# Mutating a minibinder against a Tetraselmis coiled-coil domain protein

The target is coiled-coil domain-containing protein 132-like isoform x1 from Tetraselmis sp. GSL018, possibly just one domain of it.

Target sequence: MWNKALDALAQILLEGFSRVRRCTVEGRAAMTLDLQGFIKGTESLSPRDVDAHSKMRIVDNYIKAFYVPEQELVHWAHTHPEYTRTQLVNLVTCIADNNKMKRKALKDLLVQIESIA

Starting binder sequence: SLLEELKEKRKGSPDYEVEDDPEGIFFYQAIAVFINGKEFSDEEKVKILLEIIENSQEWKKSQ

Computed backbone of the complex, before any changes:
Amino acid sequence: MWNKALDALAQILLEGFSRVRRCTVEGRAAMTLDLQGFIKGTESLSPRDVDAHSKMRIVDNYIKAFYVPEQELVHWAHTHPEYTRTQLVNLVTCIADNNKMKRKALKDLLVQIESIA
Amino acid sequence: SLLEELKEKRKGSPDYEVEDDPEGIFFYQAIAVFINGKEFSDEEKVKILLEIIENSQEWKKSQ
């Protein structure tokens, strides 16, 4: 039962982080700290030995991708098939907004990202 | 409601902002349990998290 709850919570967190619309330079670290606090909190609630860190690895990898340089995003996306097209598009769009990418450059990047899925 | 209070407490983060759609709401609620919910007992935290999960799953079924 608790393992299924952690799986559901991981999806809630992943969908939430995929909906970040504004993220400062400090925001990348804040997302990591919030996830770490969540993992620690759920571990303290577990009456059974449940590896909450393992359940949340997909979330952790997603927020770490905010550090990927825009030139490496297509390669990164190719090596992470666990994410949906929407999650990848949202990540790339948020990074592009943070980097103030020009519209044409973003459009070309998104064509490449969408061709993976 | 308690879930609304938790969402509002967390939504005020200055460093990143999540869209205020249903997926974002469930996210804020879940994060706030541990970041803003220090006064809750372990039993209360579990109950709140299970309610958030149920609400999220019900919303997804309605899509």
């Amino acid at each position: 039962m608790w393992n299924k709850a952690l799986d559901a919570l991981a999806q809630i967190l992943l969908e939430g982080f995929s909906r970040v619309r504004r993220c400062t330079v400090e925001g990348r670290a804040a997302m990591t700290l919030d996830l770490q606090g969540f993992i620690k909190g759920t571990e303290s609630l577990s009456p059974r030995d449940v590896d909450a860190h393992s359940k949340m690895r997909i979330v952790d990898n997603y927020i770490k991708a905010f550090y990927v340089p825009e030139q490496e995003l297509v390669h990164w996306a190719h090596t992470h098939p666990e994410y949906t097209r929407t999650q990848l598009v949202n990540l790339v769009t948020c990074i592009a907004d943070n980097n103030k990418m020009k519209r044409k450059a973003l459009k070309d990047l998104l064509v490449q990202i969408e061709s993976i899925a | 409601s308690l879930l609304e209070e938790l969402k509002e407490k967390r939504k005020g983060s200055p460093d990143y902002e999540v869209e205020d759609d249903p997926e974002g709401i469930f996210f804020y609620q879940a994060i706030a349990v541990f970041i803003n919910g220090k006064e809750f007992s372990d039993e209360e935290k579990v109950k709140i998290l299970l309610e958030i999960i149920e609400n999220s799953q019900e919303w997804k079924k309605s899509q």

All structures and binding outcomes here are computer predictions, not measurements.

## 1. Alanine 30 to histidine

The first mutant is predicted to bind far worse than the template, meaning the best design so far. Ala30, in the binder's second helix, only grazes the target's Ile12, Leu13 and Phe38, and histidine finds no stable contact. The binder's Arg10 also loses its salt bridge to target Asp34, while its Tyr28 gains a hydrogen bond to the target backbone at Gly16. A bulky, polar ring probably fits poorly beside this hydrophobic patch and shifts the binder.

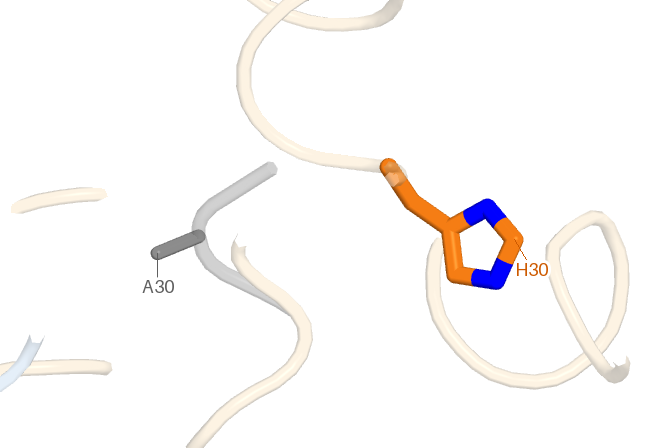
Alanine 30 to histidine, with the old binder laid onto the new pose and no target residue near enough to draw; close-ups show old side chains in gray, new ones in orange and target residues in blue. The close-ups each come from a single predicted structure, whose polar contacts are dashed; some don't hold up in repeat predictions, and the text doesn't count them.

## 2. Isoleucine 52 to tryptophan

This mutant shows much weaker predicted binding. Position 52, in the binder's third helix, brushes target Ile12 with either side chain, so the large indole adds no useful contact. Meanwhile, binder Leu49 comes away from target Leu9. Tryptophan may disturb how the helix sits, though the contacts only partly explain so large a drop.

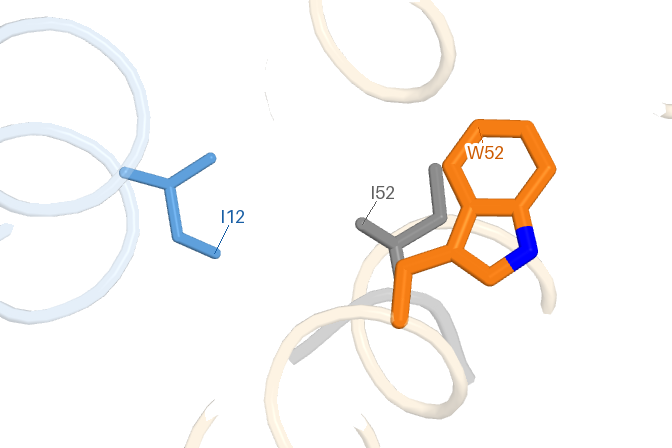
Isoleucine 52 to tryptophan, beside target Ile12.

## 3. Aspartate 15 to proline

Predicted binding is on par with the template's. Asp15, in the binder loop between the first two helices, hydrogen-bonds through the backbone with target Thr24, but also puts a negative charge near target Glu26. Proline keeps the contacts with Glu26 and target Ala30 while shedding both the charge and the hydrogen bonds. Losing a repulsion may offset losing those bonds.

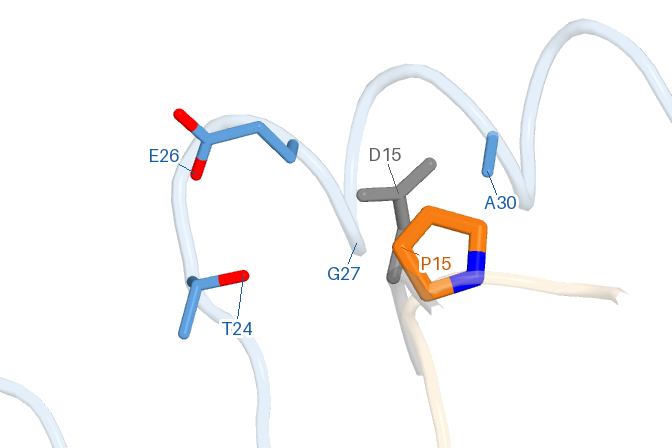
Aspartate 15 to proline, with target Thr24, Glu26, Gly27 and Ala30.

## 4. Glutamate 17 to aspartate

Against the template, this mutant ties on predicted affinity. The binder's loop residue Glu17 forms backbone hydrogen bonds and salt bridges with target Arg21 and Arg22. The shorter aspartate keeps the backbone pairing and the bridge to Arg22 but gives up the bridge to Arg21, which appears dispensable.

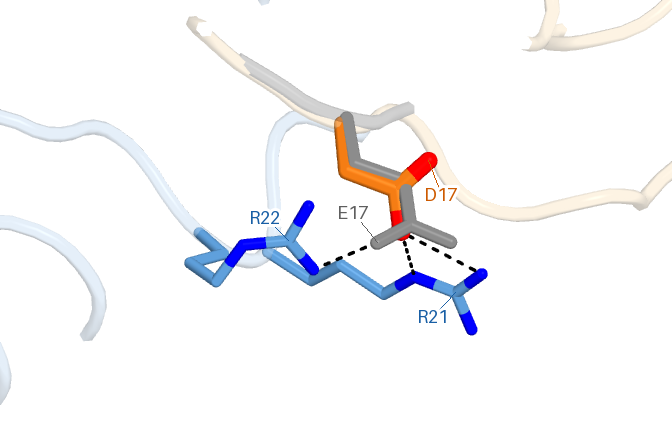
Glutamate 17 to aspartate, next to target Arg21 and Arg22.

## 5. Isoleucine 31 to leucine

The affinity prediction comes back flat. From the binder's second helix, Ile31 rests against target Leu13, Asp34 and Phe38, and leucine reaches the same residues. The side chains match in size and differ only in branching, so on this template they seem to fill the space equally well.

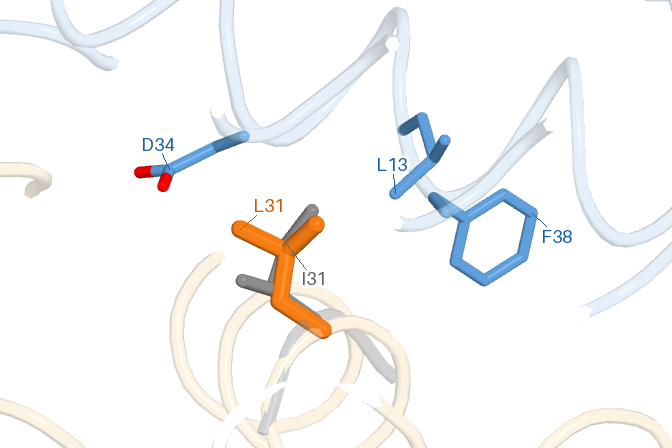
Isoleucine 31 to leucine, among target Leu13, Asp34 and Phe38.

## 6. Phenylalanine 27 to tyrosine

The mutant shows essentially unchanged binding in the model. Phe27, also in the binder's second helix, lies across target Leu13, Gly16 and Phe17, where glycine's lack of a side chain leaves room for a ring. Tyrosine covers the same patch, and its hydroxyl gains no hydrogen bond to the target. The shared ring probably does the work.

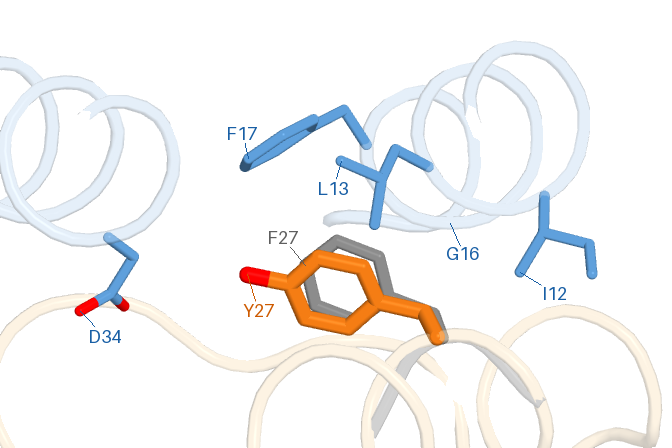
Phenylalanine 27 to tyrosine, with target Ile12, Leu13, Gly16, Phe17 and Asp34.

## 7. Isoleucine 52 to leucine

Computed binding is about level with the template's. Leucine turns the binder's glancing contact with target Ile12 into a fuller one, although binder Val18 loses touch with target Gly16. Taken with the tryptophan mutant, this suggests that position 52 accepts a change of shape more readily than a big increase in size.

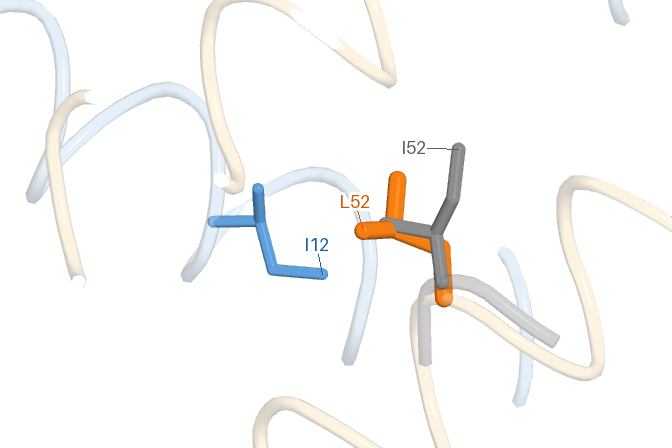
Leucine replacing isoleucine 52, near target Ile12.

## 8. Aspartate 42 to tryptophan

This one is predicted to match the template on affinity. Asp42, in the binder's third helix, touches target Leu45, and tryptophan does the same without finding further partners. A large hydrophobic group might seem a better neighbor for leucine, but this spot is probably too peripheral for the chemistry to matter much.

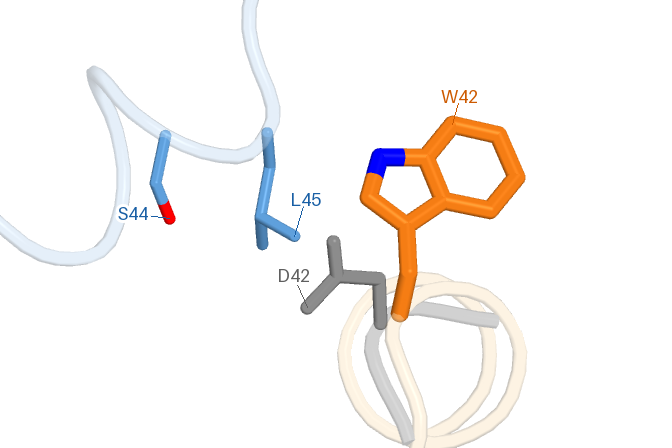
Aspartate 42 to tryptophan, beside target Ser44 and Leu45.

## 9. Isoleucine 53 to tyrosine

Predicted affinity goes sharply down. Ile53, in the binder's third helix, nestles against Ala5, Ala8 and Leu9 on a target helix. Tyrosine keeps Ala8 but trades the others for the polar Gln11, and binder Lys45 separates from target Leu45. The likely reading is that the ring is too long for this shallow hydrophobic seat and moves out of it.

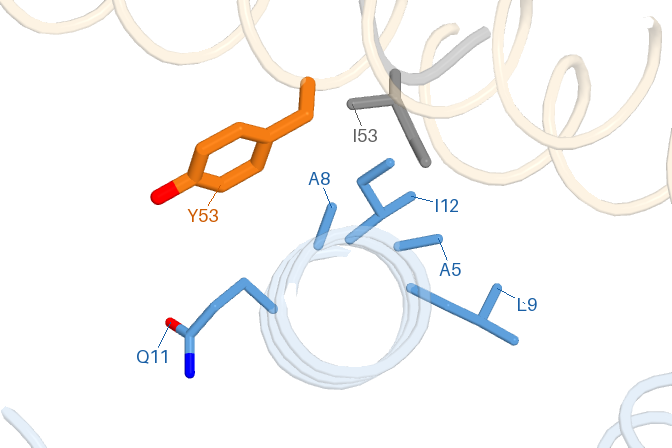
Isoleucine 53 to tyrosine, with target Ala5, Ala8, Leu9, Gln11 and Ile12.

## 10. Glutamate 17 to lysine

The mutant shows about the same predicted binding as the template. Reversing this binder charge removes the salt bridges to target Arg21 and Arg22 and puts like charges together at Arg21. The backbone hydrogen bond to Arg21 survives, as it does with aspartate. That suggests the main chain matters more here than the charge, perhaps because exposed salt bridges contribute little in water.

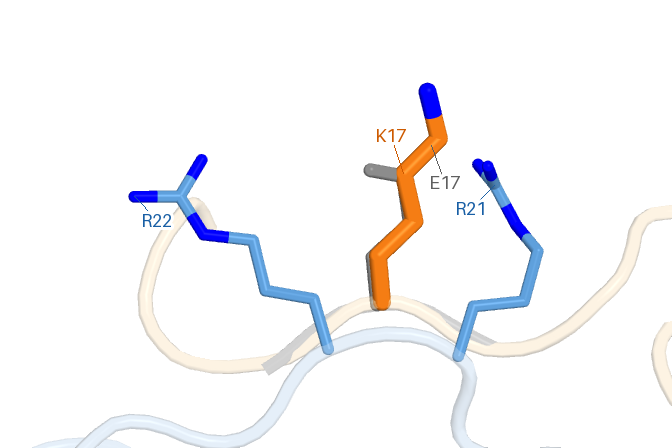
Glutamate 17 to lysine, alongside target Arg21 and Arg22.

## 11. Valine 18 to glutamine

Binding is predicted to be worse than the template's. Val18, in the binder's loop, fits against target Gly16, Arg19 and Val20. Glutamine still touches Arg19 and Val20, and replaces the close packing at Gly16 with a hydrogen bond to its backbone. That bond may not repay the cost of stripping water from an amide and giving up a compact hydrophobic side chain.

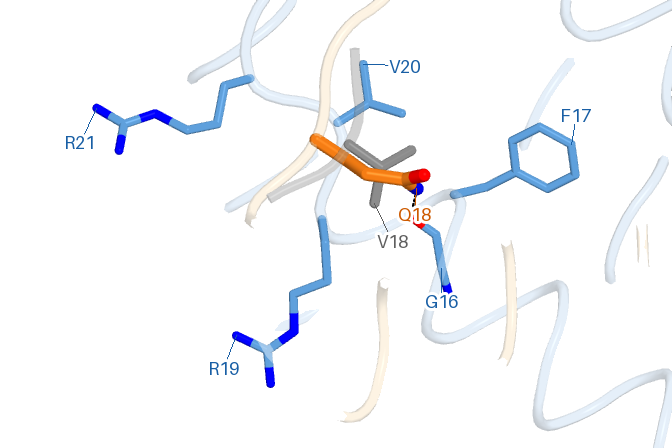
Valine 18 to glutamine, with target Gly16, Phe17, Arg19, Val20 and Arg21.

## 12. Phenylalanine 34 to isoleucine

Against the template, this mutant wins on predicted affinity. Phe34, in the binder's second helix, contacts target Phe38, Gly41, Thr42 and Leu45, and isoleucine keeps all but Leu45. In the binder's loop, Asp15 loses its hydrogen bonds to target Thr24, and Tyr16 leaves target Cys23. Those losses do not explain a gain, though the smaller side chain may let the helices settle together more comfortably. This mutant becomes the template.

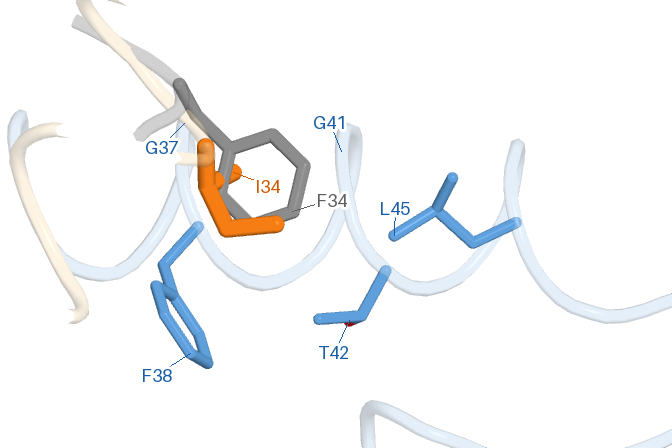
Phenylalanine 34 to isoleucine, facing target Gly37, Phe38, Gly41, Thr42 and Leu45.

## 13. Isoleucine 53 to tryptophan

The affinity prediction falls far below that of the new template. Binder Ile53 sits against target Ala5, Ala8 and Leu9, but with tryptophan there the complex cannot be modeled reliably, leaving no new contacts to interpret. Together with the tyrosine result, this points to a site with too little room for large aromatics.

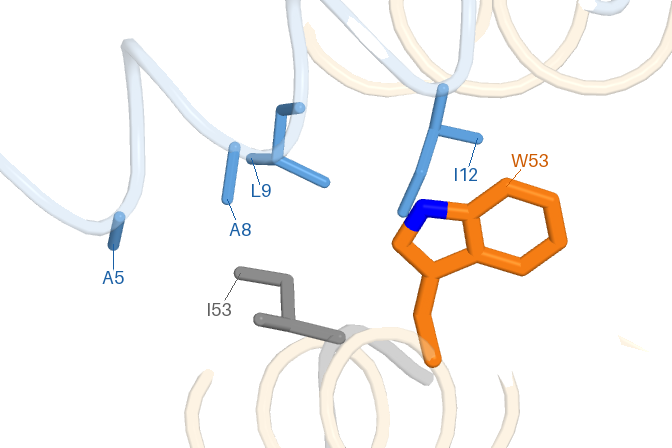
Isoleucine 53 to tryptophan, with the mutant laid onto the earlier design's pose near target Ala5, Ala8, Leu9 and Ile12.

## 14. Isoleucine 31 to leucine, alongside Ile34

The mutant shows improved predicted binding. In the current template, binder Ile31 touches target Leu13 and Phe38 but no longer target Asp34. Leucine, which branches farther from the backbone, restores that contact.

The same substitution is neutral with phenylalanine at binder position 34, about one helical turn away. Its value therefore seems to depend on that neighbor, a good reason to retest neutral substitutions after a nearby change. The template now carries both Leu31 and Ile34.

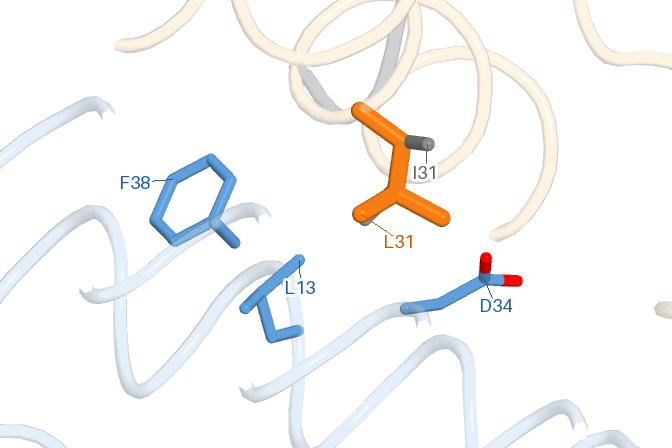
Isoleucine 31 to leucine in the Ile34 binder, with target Leu13, Asp34 and Phe38.

## 15. Aspartate 15 to glycine

Modeled binding is comparable to the template's. Binder Asp15 now simply leans on target Glu26 and Ala30. Glycine exchanges those contacts for backbone hydrogen bonds with target Thr24 and Gly27, while binder Pro14 loses its hydrogen bond to target Arg22. With both rigid proline and flexible glycine tolerated, the aspartate side chain looks unimportant. The template keeps it.

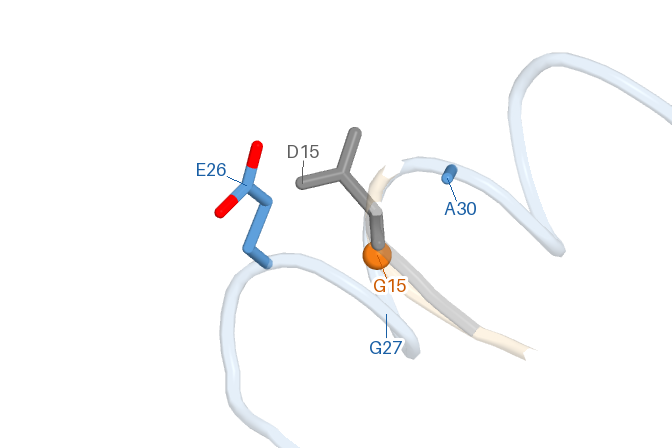
Aspartate 15 to glycine, near target Glu26, Gly27 and Ala30.

## 16. Arginine 10 to phenylalanine

This mutant loses to the template on predicted affinity. Arg10 reaches from the binder's first helix to form a salt bridge with target Asp34. Phenylalanine has no charge to offer the carboxylate and makes no lasting target contact in exchange. Unlike the charge pairs at binder position 17, this one appears to count.

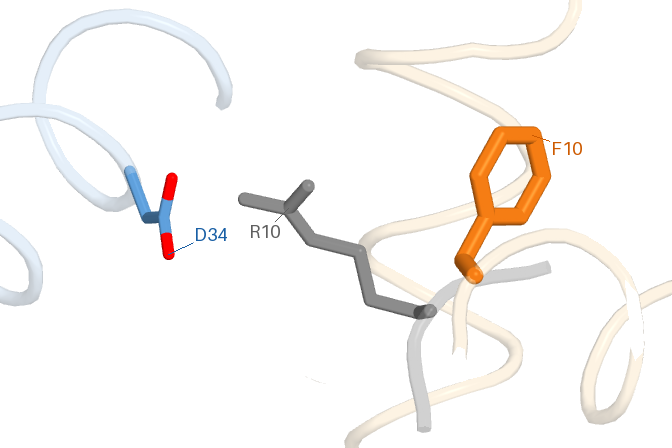
Arginine 10 to phenylalanine, with target Asp34.

## 17. Tyrosine 16 to leucine

Predicted affinity drops steeply. Tyr16 extends from the binder's loop to touch target Phe17, Val20, Gly27, Ala30, Met31 and Asp34, and it hydrogen-bonds to Asp34. Leucine reaches only Val20, Cys23 and Met31. Tyrosine probably anchors the loop by filling a mostly hydrophobic pocket and satisfying the acid at its edge. Leucine gives up both ring and hydroxyl, so their contributions cannot be separated.

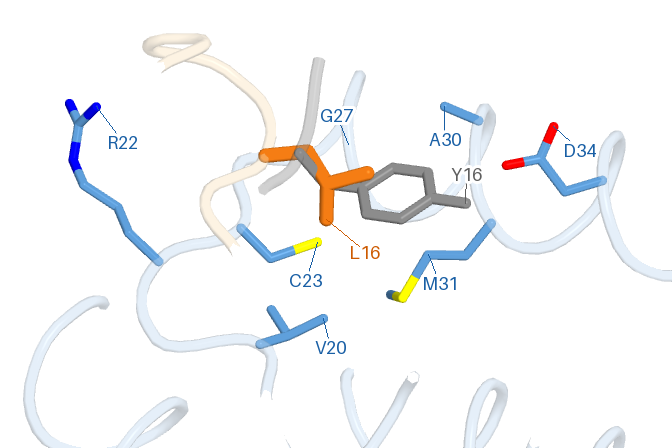
Tyrosine 16 to leucine, among target Val20, Arg22, Cys23, Gly27, Ala30, Met31 and Asp34.

## 18. Arginine 10 to proline

The mutant shows reduced binding in the prediction. Binder Arg10's salt bridge to target Asp34 disappears, and proline forms no consistent contact of its own. Proline can also disrupt a helix, but phenylalanine gives a similar outcome, so the missing charge pair is the simpler explanation.

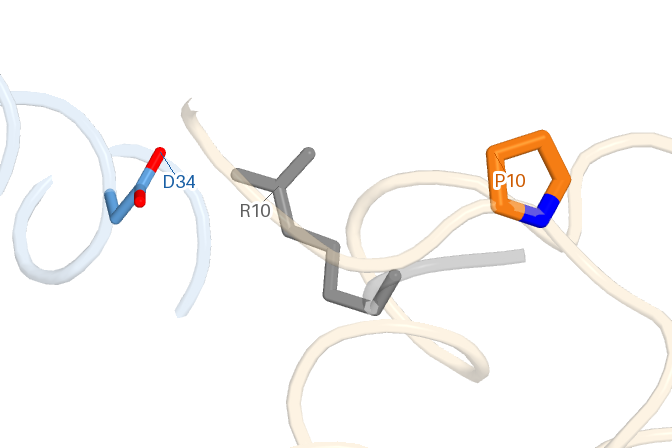
Arginine 10 to proline, with target Asp34.

## The best design and what the target wants

The best design combines phenylalanine 34 to isoleucine with isoleucine 31 to leucine. It is predicted to bind better than the starting binder, and its interface is modeled with confidence.

Final binder sequence: SLLEELKEKRKGSPDYEVEDDPEGIFFYQALAVIINGKEFSDEEKVKILLEIIENSQEWKKSQ

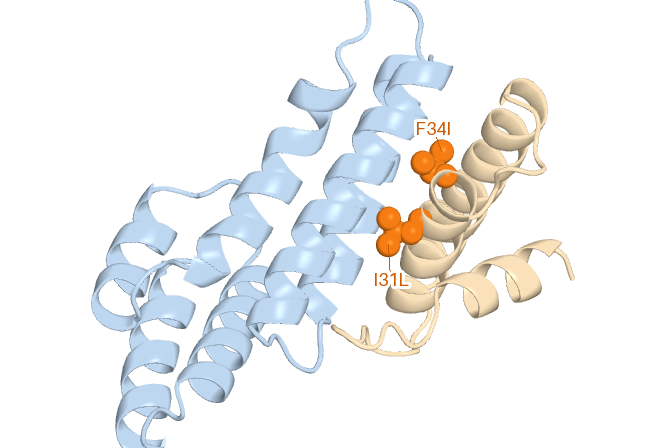
The final complex, with the target in pale blue, the binder in pale orange and the side chains that differ from the start as orange spheres.

Along the binder's second helix, the predictions favor medium-sized aliphatic side chains: Ile34 against target Phe38, Gly41 and Thr42, paired with Leu31 against target Leu13, Asp34 and Phe38. Binder position 27 takes phenylalanine or tyrosine over target Gly16. On the third helix, they favor the compact Ile53 against target Ala5, Ala8 and Leu9, with isoleucine or leucine at position 52.

In the binder's loop, they favor Tyr16, with its broad packing and hydrogen bond to target Asp34, and the small hydrophobic Val18. Binder Arg10 is also worth keeping for its salt bridge to that same aspartate.

Binder positions 15, 17 and 42 tolerate every substitution tried. The changes to avoid, going by these predictions, are bulky rings at binder positions 30, 52 and 53, a polar side chain such as glutamine at 18, a smaller aliphatic one at 16, and loss of the positive charge at 10.